Walking Through a Minibinder Interface on a Pectinesterase Inhibitor Domain Protein

The target is a pectinesterase inhibitor domain-containing protein from Orobanchaceae, a family of parasitic plants; the sequence shown may be only one domain of it.

Target sequence: MEHFAPHYFLPIAILFLLTPRSFGDTQSLIVKICHQTSDFGFCQNTFNKHLFNPETDTKGLSQIAVTQTLIHATNTKIFISKAIRSEKDVELQNLYKICEVGYENLVGQFTDANFAFGRGDIRSMLFYVGKCERFVTDCQYVMGNQAPQLDVQNAQNRVLVQMSLFSGQLIG

The binder is a 68-residue minibinder, and this is the first template: MTEREREELEQAERIAARIAENAAESDDPDYTPDPDYIANLLSRVFNVDLEVLRAAVKRVFEDNERRR

This is the structural model for those sequences.
Amino acid sequence: MEHFAPHYFLPIAILFLLTPRSFGDTQSLIVKICHQTSDFGFCQNTFNKHLFNPETDTKGLSQIAVTQTLIHATNTKIFISKAIRSEKDVELQNLYKICEVGYENLVGQFTDANFAFGRGDIRSMLFYVGKCERFVTDCQYVMGNQAPQLDVQNAQNRVLVQMSLFSGQLIG
Amino acid sequence: MTEREREELEQAERIAARIAENAAESDDPDYTPDPDYIANLLSRVFNVDLEVLRAAVKRVFEDNERRR
């Protein structure tokens, strides 16, 4: 009933050096990245929904993460702008305005990150991305429990920022 | 400072206090509110001089730390 794994099968390692890269390598990278995020399932689903090629390397995964963050953060900024226009309570409206500034900063940093990524400047891309989780957290603490729909979007944008950071850190 | 500016400063101070209280109740040990950044955010919403906001946010955060 007890299992002892045999310690050594070195000859098999030579075969791995000769095999071309496969879809399993892409999925192993996705798992490695997503374990570092605050929501593994959202992370894994997002990468897999946007694969162009089942054989995607760290650079391709980072492009997906940066692009999806820019899209989702822009949509959240639009959501906040609409909430500001419809909100009659001045104090709540001001909380939304502060979150809007934070998301403007997030979109700006990811725009710069996407440009740096496109020119192969991964160091600058990581610098821009690395500033961004704080923008989401600040909005979260500004709002507290006042905006449940924004809470969902904040959680998703946090994971997307983490995906961009951790995938980018593997490039090289 | 005008009466309107004082009213906006009081609103900004309430928001700074709200941030500090929510951060203190959080399970995230790595988040520490950045008073300079928070003052910058507030200066883009309220018509109050940035240096006045910076001093006010620092005071609010220090007061919150003392009460913890």
């Amino acid at each position: 009933m007890e299992h002892f794994a045999p310690h050594y099968f070195l000859p098999i390692a030579i075969l791995f050096l000769l095999t071309p890269r496969s879809f399993g390598d892409t999925q192993s990278l996705i798992v490695k990245i997503c374990h570092q995020t605050s929501d593994f399932g959202f992370c894994q689903n997002t990468f897999n929904k946007h694969l162009f090629n089942p054989e995607t390397d760290t650079k391709g995964l980072s492009q997906i993460a940066v692009t999806q963050t820019l899209i989702h953060a822009t949509n959240t900024k639009i959501f906040i702008s609409k909430a500001i226009r419809s909100e009659k309570d001045v104090e709540l409206q001001n909380l939304y305005k502060i979150c809007e500034v934070g998301y403007e900063n997030l979109v700006g940093q990811f725009t710069d990150a996407n440009f740096a990524f496109g020119r192969g400047d991964i160091r600058s891309m990581l610098f821009y991305v690395g500033k961004c989780e704080r923008f989401v957290t600040d909005c979260q603490y500004v709002m507290g429990n006042q905006a449940p729909q924004l809470d969902v979007q904040n959680a998703q944008n946090r994971v997307l920022v983490q995906m961009s950071l951790f995938s980018g850190q593997l490039i090289g | 400072m005008t009466e309107r500016e004082r009213e906006e400063l009081e609103q900004a101070e309430r928001i700074a206090a709200r941030i500090a209280e929510n951060a203190a109740e959080s399970d995230d040990p790595d988040y520490t509110p950045d008073p300079d950044y928070i003052a910058n955010l507030l200066s883009r919403v309220f018509n109050v001089d940035l240096e006045v906001l910076r001093a006010a946010v620092k005071r609010v955060f220090e007061d919150n730390e003392r009460r913890r």

The site lies mainly on two target stretches. One is helical and runs from E91 through N94, L95, K97, I98 and V101 to N105. The other runs from K131 through R134, F135, D138 and Y141 to V142 and M143, then into a loop at G144 and Q146. It mixes greasy patches with charged and polar residues. The binder covers it with helix 1 (Q11 to S26), a loop (Y31, T32) and helix 2 (Y37 to V45), with F46 just beyond. Everything here about structure and binding is computed, not observed in an experiment.

The first candidate carries three replacements: M to L at position 1, R to G at position 44 and F to Y at position 46. M1 has no lasting target contact. R44, on helix 2, packs against V101, pairs with the charge of E104 and hydrogen-bonds to N105, while F46 packs against N94. Introducing the three together is predicted to decrease affinity for the target greatly, so the template stays. G44 and Y46 keep only slight contact with V101 and N94. Lost contacts probably contribute, but the trio can't be untangled here.

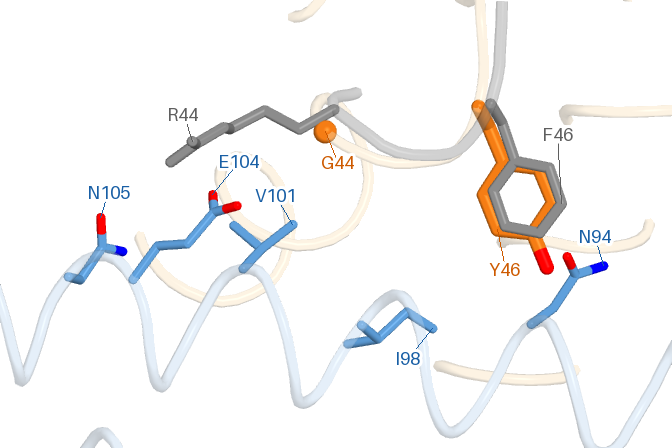
R to G at position 44 and F to Y at position 46, near target residues N94, V101, E104 and N105; old side chains are gray, new ones orange and the target's residues blue. In every panel, a dashed line is a polar contact in that particular model; some don't hold up in repeat predictions, and the text doesn't count them.

The next candidate has L to Q at position 41. L41 sits on helix 2 and packs against I98 and V101. Annotation for the binder: this replacement is predicted to make it bind the target about equally well, and the template is kept. Q41 still packs against both residues, perhaps because glutamine is similar in size to leucine and carries no charge.

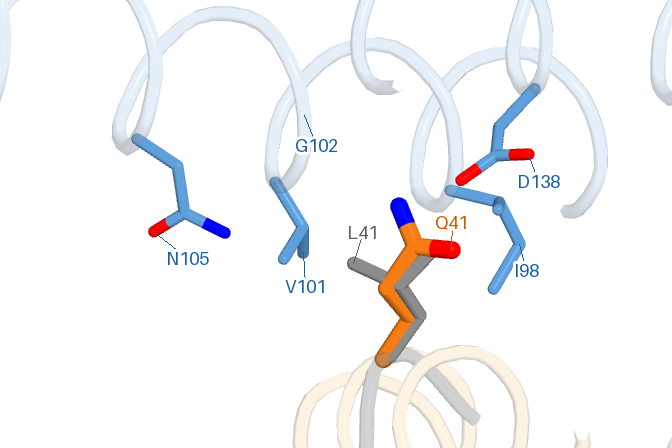
L to Q at position 41, near target residues I98, V101 and D138.

Now take V to S at position 45. V45, on helix 2, packs against K97 and I98. If you make this replacement, predicted binding goes down sharply, and the template stands. The model no longer places S45 dependably against the target. Serine is smaller and more polar than valine, so it probably offers I98 a poorer greasy surface.

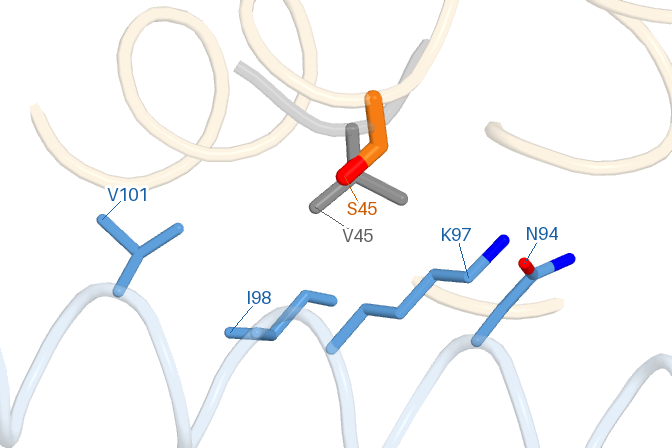
V to S at position 45, near target residues K97 and I98.

The following candidate has R to G at position 44 by itself. In the template, R44 has its V101 packing, its salt bridge with E104 and its hydrogen bond to N105. Bottom line: improved binding is predicted, and this candidate becomes the template. G44 only grazes V101, and Y37 gives up a hydrogen bond to N105, but Y37 now packs against R134 and L41 against D138. Perhaps losing a bulky charged side chain lets these neighbors settle differently; the contacts alone don't prove it. Since this replacement was also in the first candidate, suspicion there shifts to its companions.

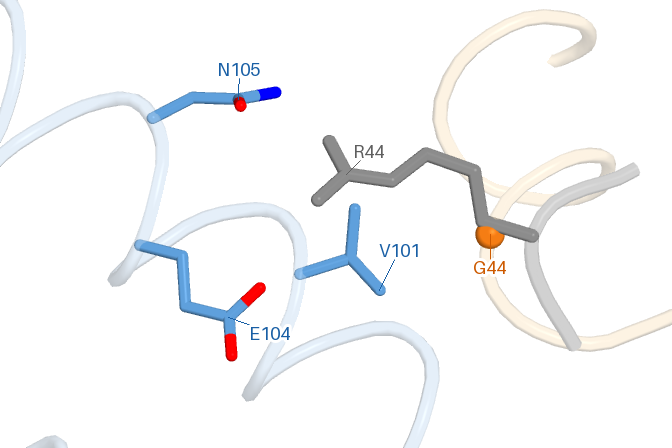
R to G at position 44, near target residues V101, E104 and N105.

On the new template, V to I at position 45 adds a little bulk where V45 packs against K97 and I98. With it introduced, the modelled complex is much weaker, and the template is unchanged. I45 still touches both residues, so its own contacts don't explain the drop. Nearby, Y37 loses R134 and L41 loses D138, which may mean the larger side chain fits less easily.

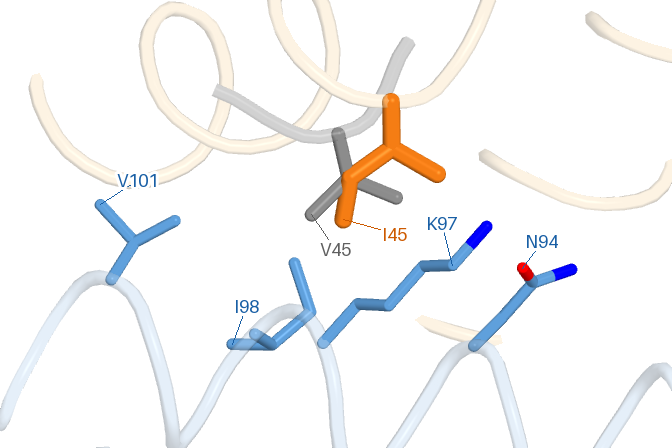
V to I at position 45, near target residues K97 and I98.

Another candidate combines R to Q at position 18, A to K at position 23 and F to R at position 46. R18, on helix 1, packs against L95, and its side chain hydrogen-bonds to the backbone of V142 and M143. A23 lightly touches Y141, and F46 packs against N94. Introducing these replacements is predicted to cut affinity for the target heavily, and the template remains. None of the new side chains is placed reliably. Two added positive charges and the loss of R18 could all matter, with no way to divide the blame.

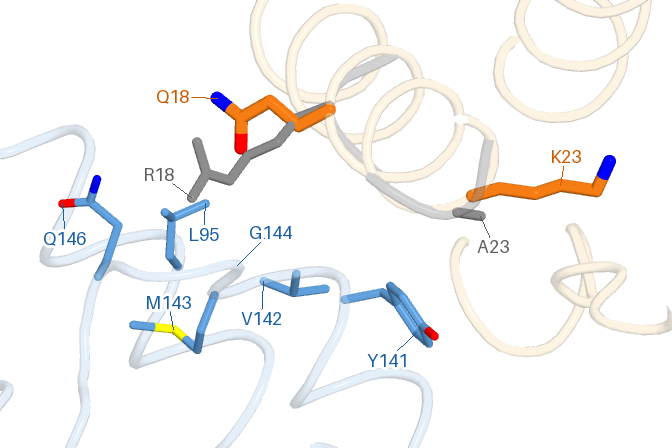
R to Q at position 18 and A to K at position 23, near target residues L95, Y141, V142 and M143, with the candidate laid onto the earlier design's pose.

Next come Q to T at position 11, L to K at position 41 and G to V at position 44. Q11 hydrogen-bonds to N94, L41 packs against I98, V101 and D138, and G44 brushes V101. Annotation for the binder: the trio is predicted to make it bind the target far worse, so the template holds. The new contacts can't be read with confidence. Lysine's charge may sit poorly beside I98 and V101, but the other replacements may share the cost.

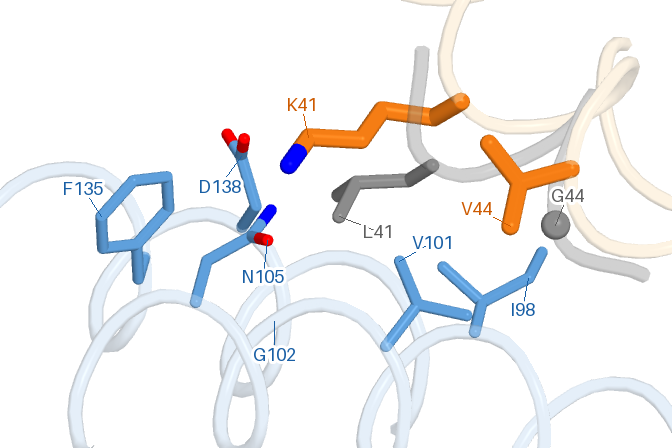
L to K at position 41 and G to V at position 44, near target residues I98, V101 and D138.

A further candidate has I to V at position 19, Y to I at position 37 and L to I at position 41. I19 packs against Y141 and V142, Y37 against R134 and F135, and L41 against I98, V101 and D138. If you make all three, predicted binding goes down, and the template is retained. V19 keeps its contacts, I37 loses F135 and I41 loses D138. Losing the aromatic ring at position 37 is one plausible cause among three.

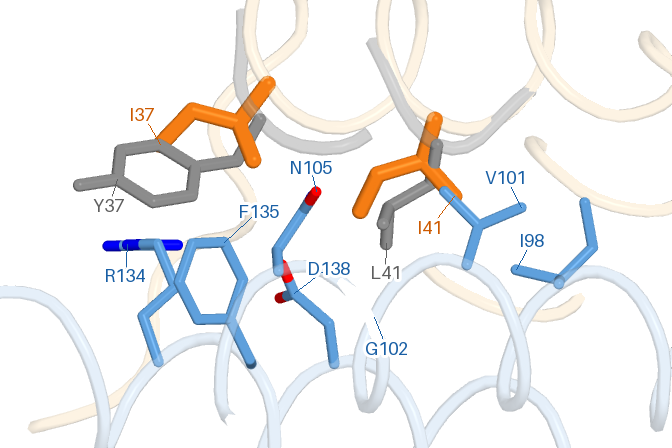
L to I at position 41 and Y to I at position 37, near target residues I98, V101, R134, F135 and D138.

Here the replacements are R to M at position 18, I to L at position 38 and V to I at position 45. R18 holds L95 and the backbone of V142 and M143, I38 packs against D138, and V45 packs against K97 and I98. Bottom line: much poorer binding is predicted, and the template stays put. The new side chains have no trustworthy placement. V to I at position 45 was costly alone, so it probably contributes, though methionine also can't replace arginine's charge.

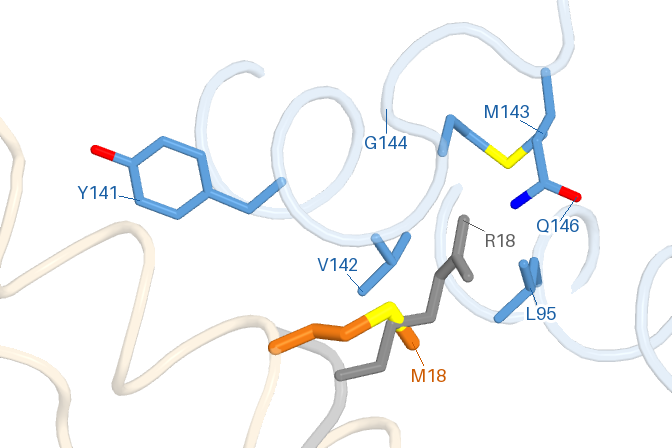
R to M at position 18, near target residues L95, Y141, V142 and M143.

Position 45 returns with V to M, again where valine packs against K97 and I98. When it is introduced, the complex is predicted to be far weaker, and the template survives. M45 has no dependable placement. Methionine is longer than valine, so size is again a reasonable suspect.

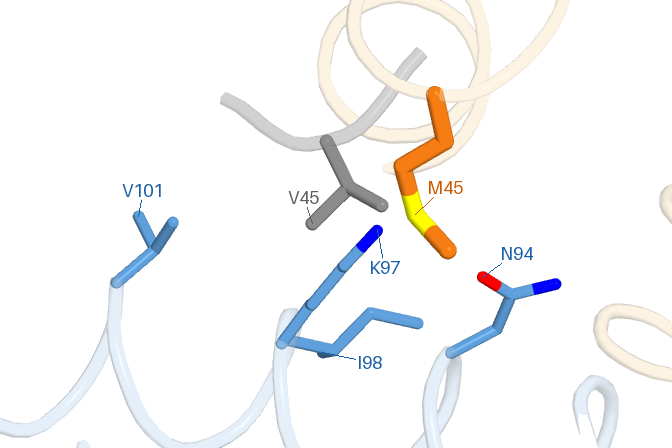
V to M at position 45, near target residues K97 and I98.

This candidate has F to L at position 46, where phenylalanine packs against N94. Introducing it is predicted to decrease affinity for the target, and the template is kept. L46 still packs against N94, and Q11 gains contact with E91, but I15 loses I98 and R18 loses both L95 and its bond to the M143 backbone. Leucine lacks the aromatic ring, which may be what the site misses.

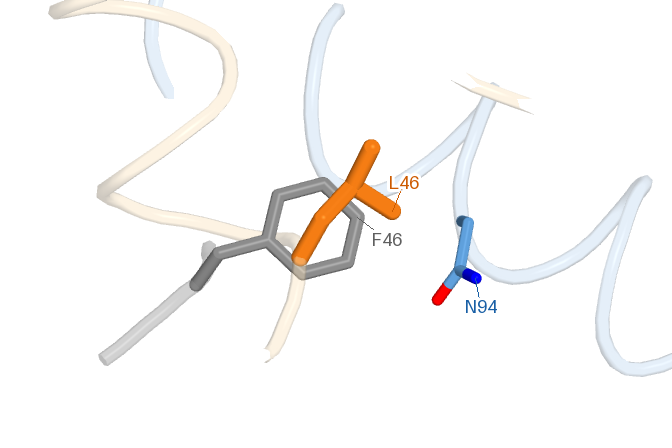
F to L at position 46, near target residue N94.

Consider R to L at position 18, D to Q at position 34 and I to M at position 38 together. R18 packs against L95 and bonds to the backbone of V142 and M143, D34 grazes R134, and I38 packs against D138. Annotation for the binder: it is predicted to bind the target much worse, so the template persists. L18 packs against V142 only, and M38 has no lasting contact. Leucine can't supply arginine's polar bonds, a likely but unproven part of the loss.

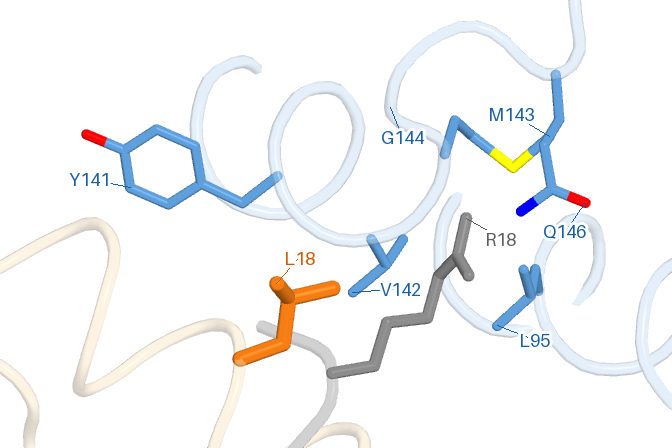
R to L at position 18, near target residues L95, V142 and M143.

On helix 1, I to V at position 15 trims a side chain that packs against L95 and I98. If you make this replacement, predicted binding goes down steeply, and the template is unaltered. V15 touches the same two residues, so the contacts don't account for the size of the drop; valine's smaller bulk may fill the site less well.

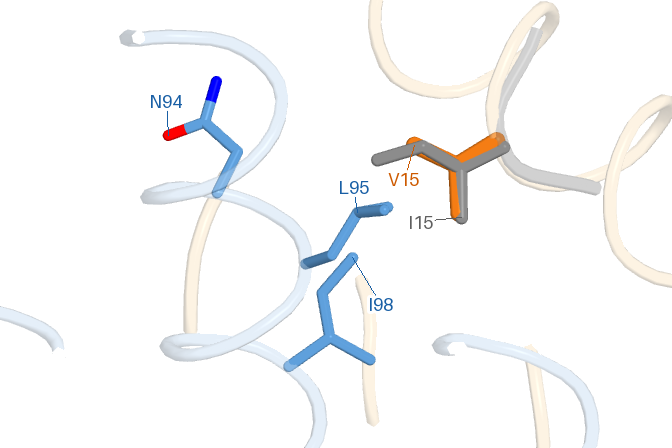
I to V at position 15, near target residues L95 and I98.

M to L at position 1 now appears alone, at a residue with no lasting target contact. Bottom line: binding is predicted to be about the same, and the template is not replaced. L1 makes no lasting contact either, which fits the result. It also leaves F to Y at position 46 as the likeliest culprit in the first candidate.

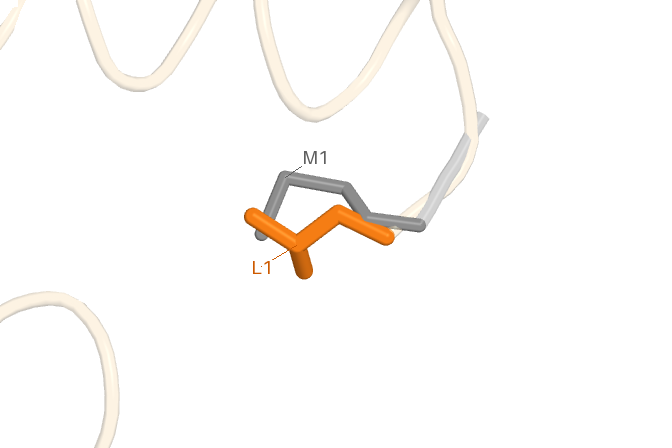
M to L at position 1, with no target residue close enough to be drawn.

Three helix 1 replacements follow: I to Q at position 15, I to M at position 19 and S to F at position 26. I15 packs against L95 and I98, I19 against Y141 and V142, and S26 both packs against and hydrogen-bonds to Y141. When they are introduced, the complex is predicted to be much weaker, and the template stays. No new side chain has a reliable placement. Polar glutamine in a greasy spot is one probable problem.

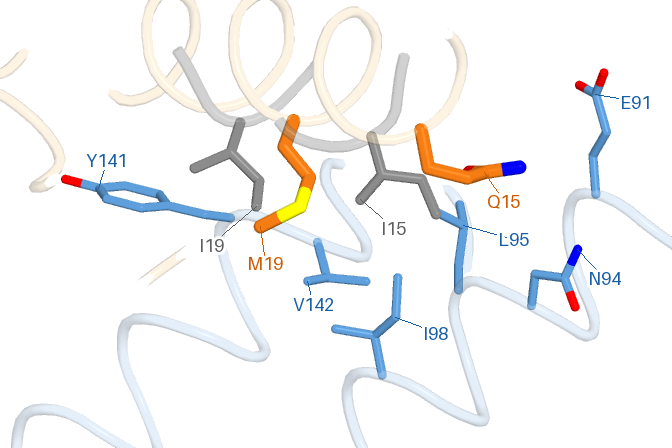
I to Q at position 15 and I to M at position 19, near target residues L95, I98, Y141 and V142.

The next set is R to G at position 14, R to Y at position 18 and I to M at position 19. R14 lightly touches E91, R18 serves L95, V142 and M143 as before, and I19 packs against Y141 and V142. Introducing the set is predicted to lower affinity for the target severely, so the template is held. The new contacts are uncertain. Two positive charges disappear, which may hurt, but I19 changes too.

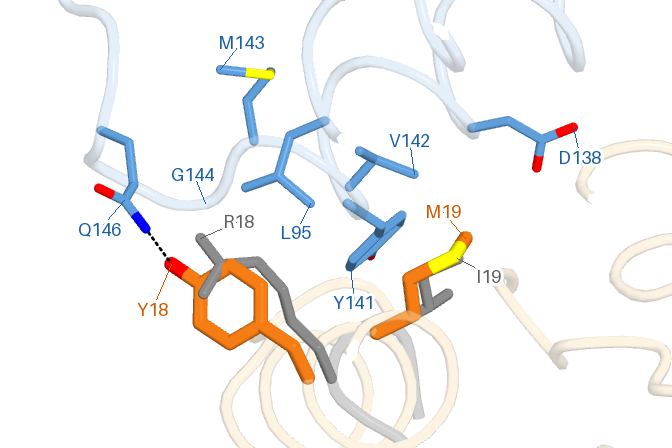
R to Y at position 18 and I to M at position 19, near target residues L95, Y141, V142 and M143.

Another helix 1 set has E to Q at position 5, R to K at position 14 and S to A at position 26. E5 has no lasting target contact, R14 only grazes E91, and S26 packs against and hydrogen-bonds to Y141. Annotation for the binder: these make it bind the target better, by prediction, and the candidate becomes the template. K14 forms a salt bridge with E91, A26 keeps its packing but not its hydrogen bond, and N22 now packs against Y141. The salt bridge is a plausible help, but the three gains can't be separated.

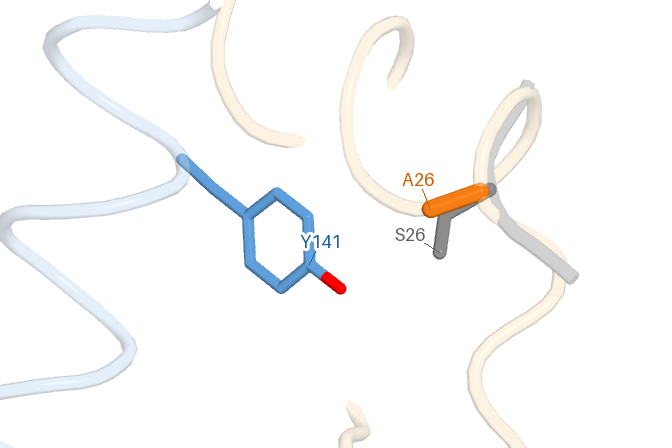
S to A at position 26, near target residue Y141.

V to I at position 45 is then repeated on this new template, where V45 still packs against K97 and I98. If you make it here, predicted binding again goes down sharply, and the template remains. I45 keeps both contacts, while I38 and L41 lose D138. The extra bulk seems unwelcome on either background.

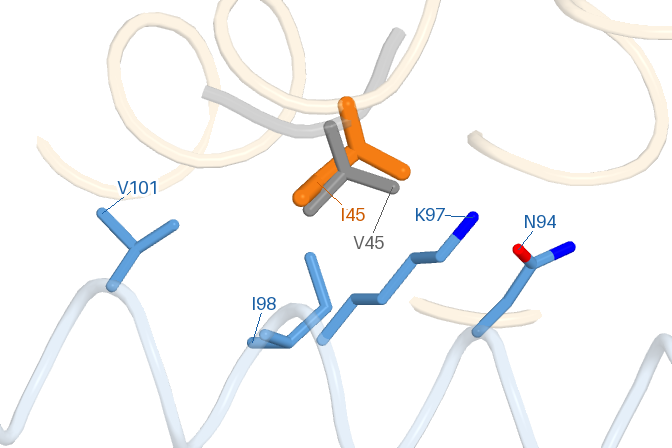
V to I at position 45, near target residues K97 and I98.

Finally, R to Q at position 68 changes a loop residue at the binder's end, with no lasting target contact. Bottom line: binding is predicted to be essentially unaffected, and the template is not replaced. Q68 makes no lasting contact either, so a charge lost there probably goes unnoticed.

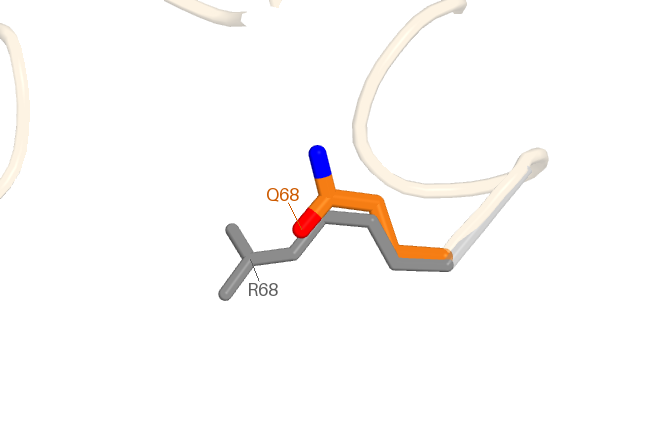
R to Q at position 68, with no target residue close enough to be drawn.

The overall best is therefore the template carrying G44, Q5, K14 and A26, predicted to bind far better than the starting design: MTERQREELEQAEKIAARIAENAAEADDPDYTPDPDYIANLLSGVFNVDLEVLRAAVKRVFEDNERRR

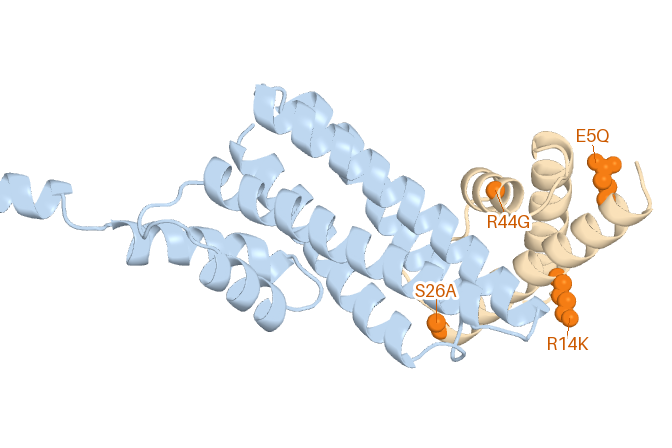
The whole final complex, with the target pale blue, the binder pale orange and the side chains that differ from the start as orange spheres.

What does this target want from a binder? The predictions favor a compact greasy core against L95 and I98. Position 45 wants valine: serine, methionine and isoleucine all cost a great deal alone. Position 15 wants isoleucine, since even valine is costly. Position 46 favors phenylalanine; leucine is worse alone, and tyrosine and arginine appear only in losing groups. Position 41 is more forgiving, as neutral glutamine matches leucine, while lysine and isoleucine were tested only in company.

Around Y141, V142 and M143, the predictions favor keeping arginine at position 18, which pairs packing with polar bonds, although every substitute there came with other changes. The same doubt covers I19, Y37 and I38, which are best left alone for now. Position 44 favors glycine over arginine, despite the lost salt bridge. Lysine at position 14, facing E91, and alanine at position 26, against Y141, belong to a winning group, but neither has been proven alone. Avoid extra bulk at 45, trimming at 15 and added charge in the greasy core, and expect little from positions 1 and 68, which lie away from the target.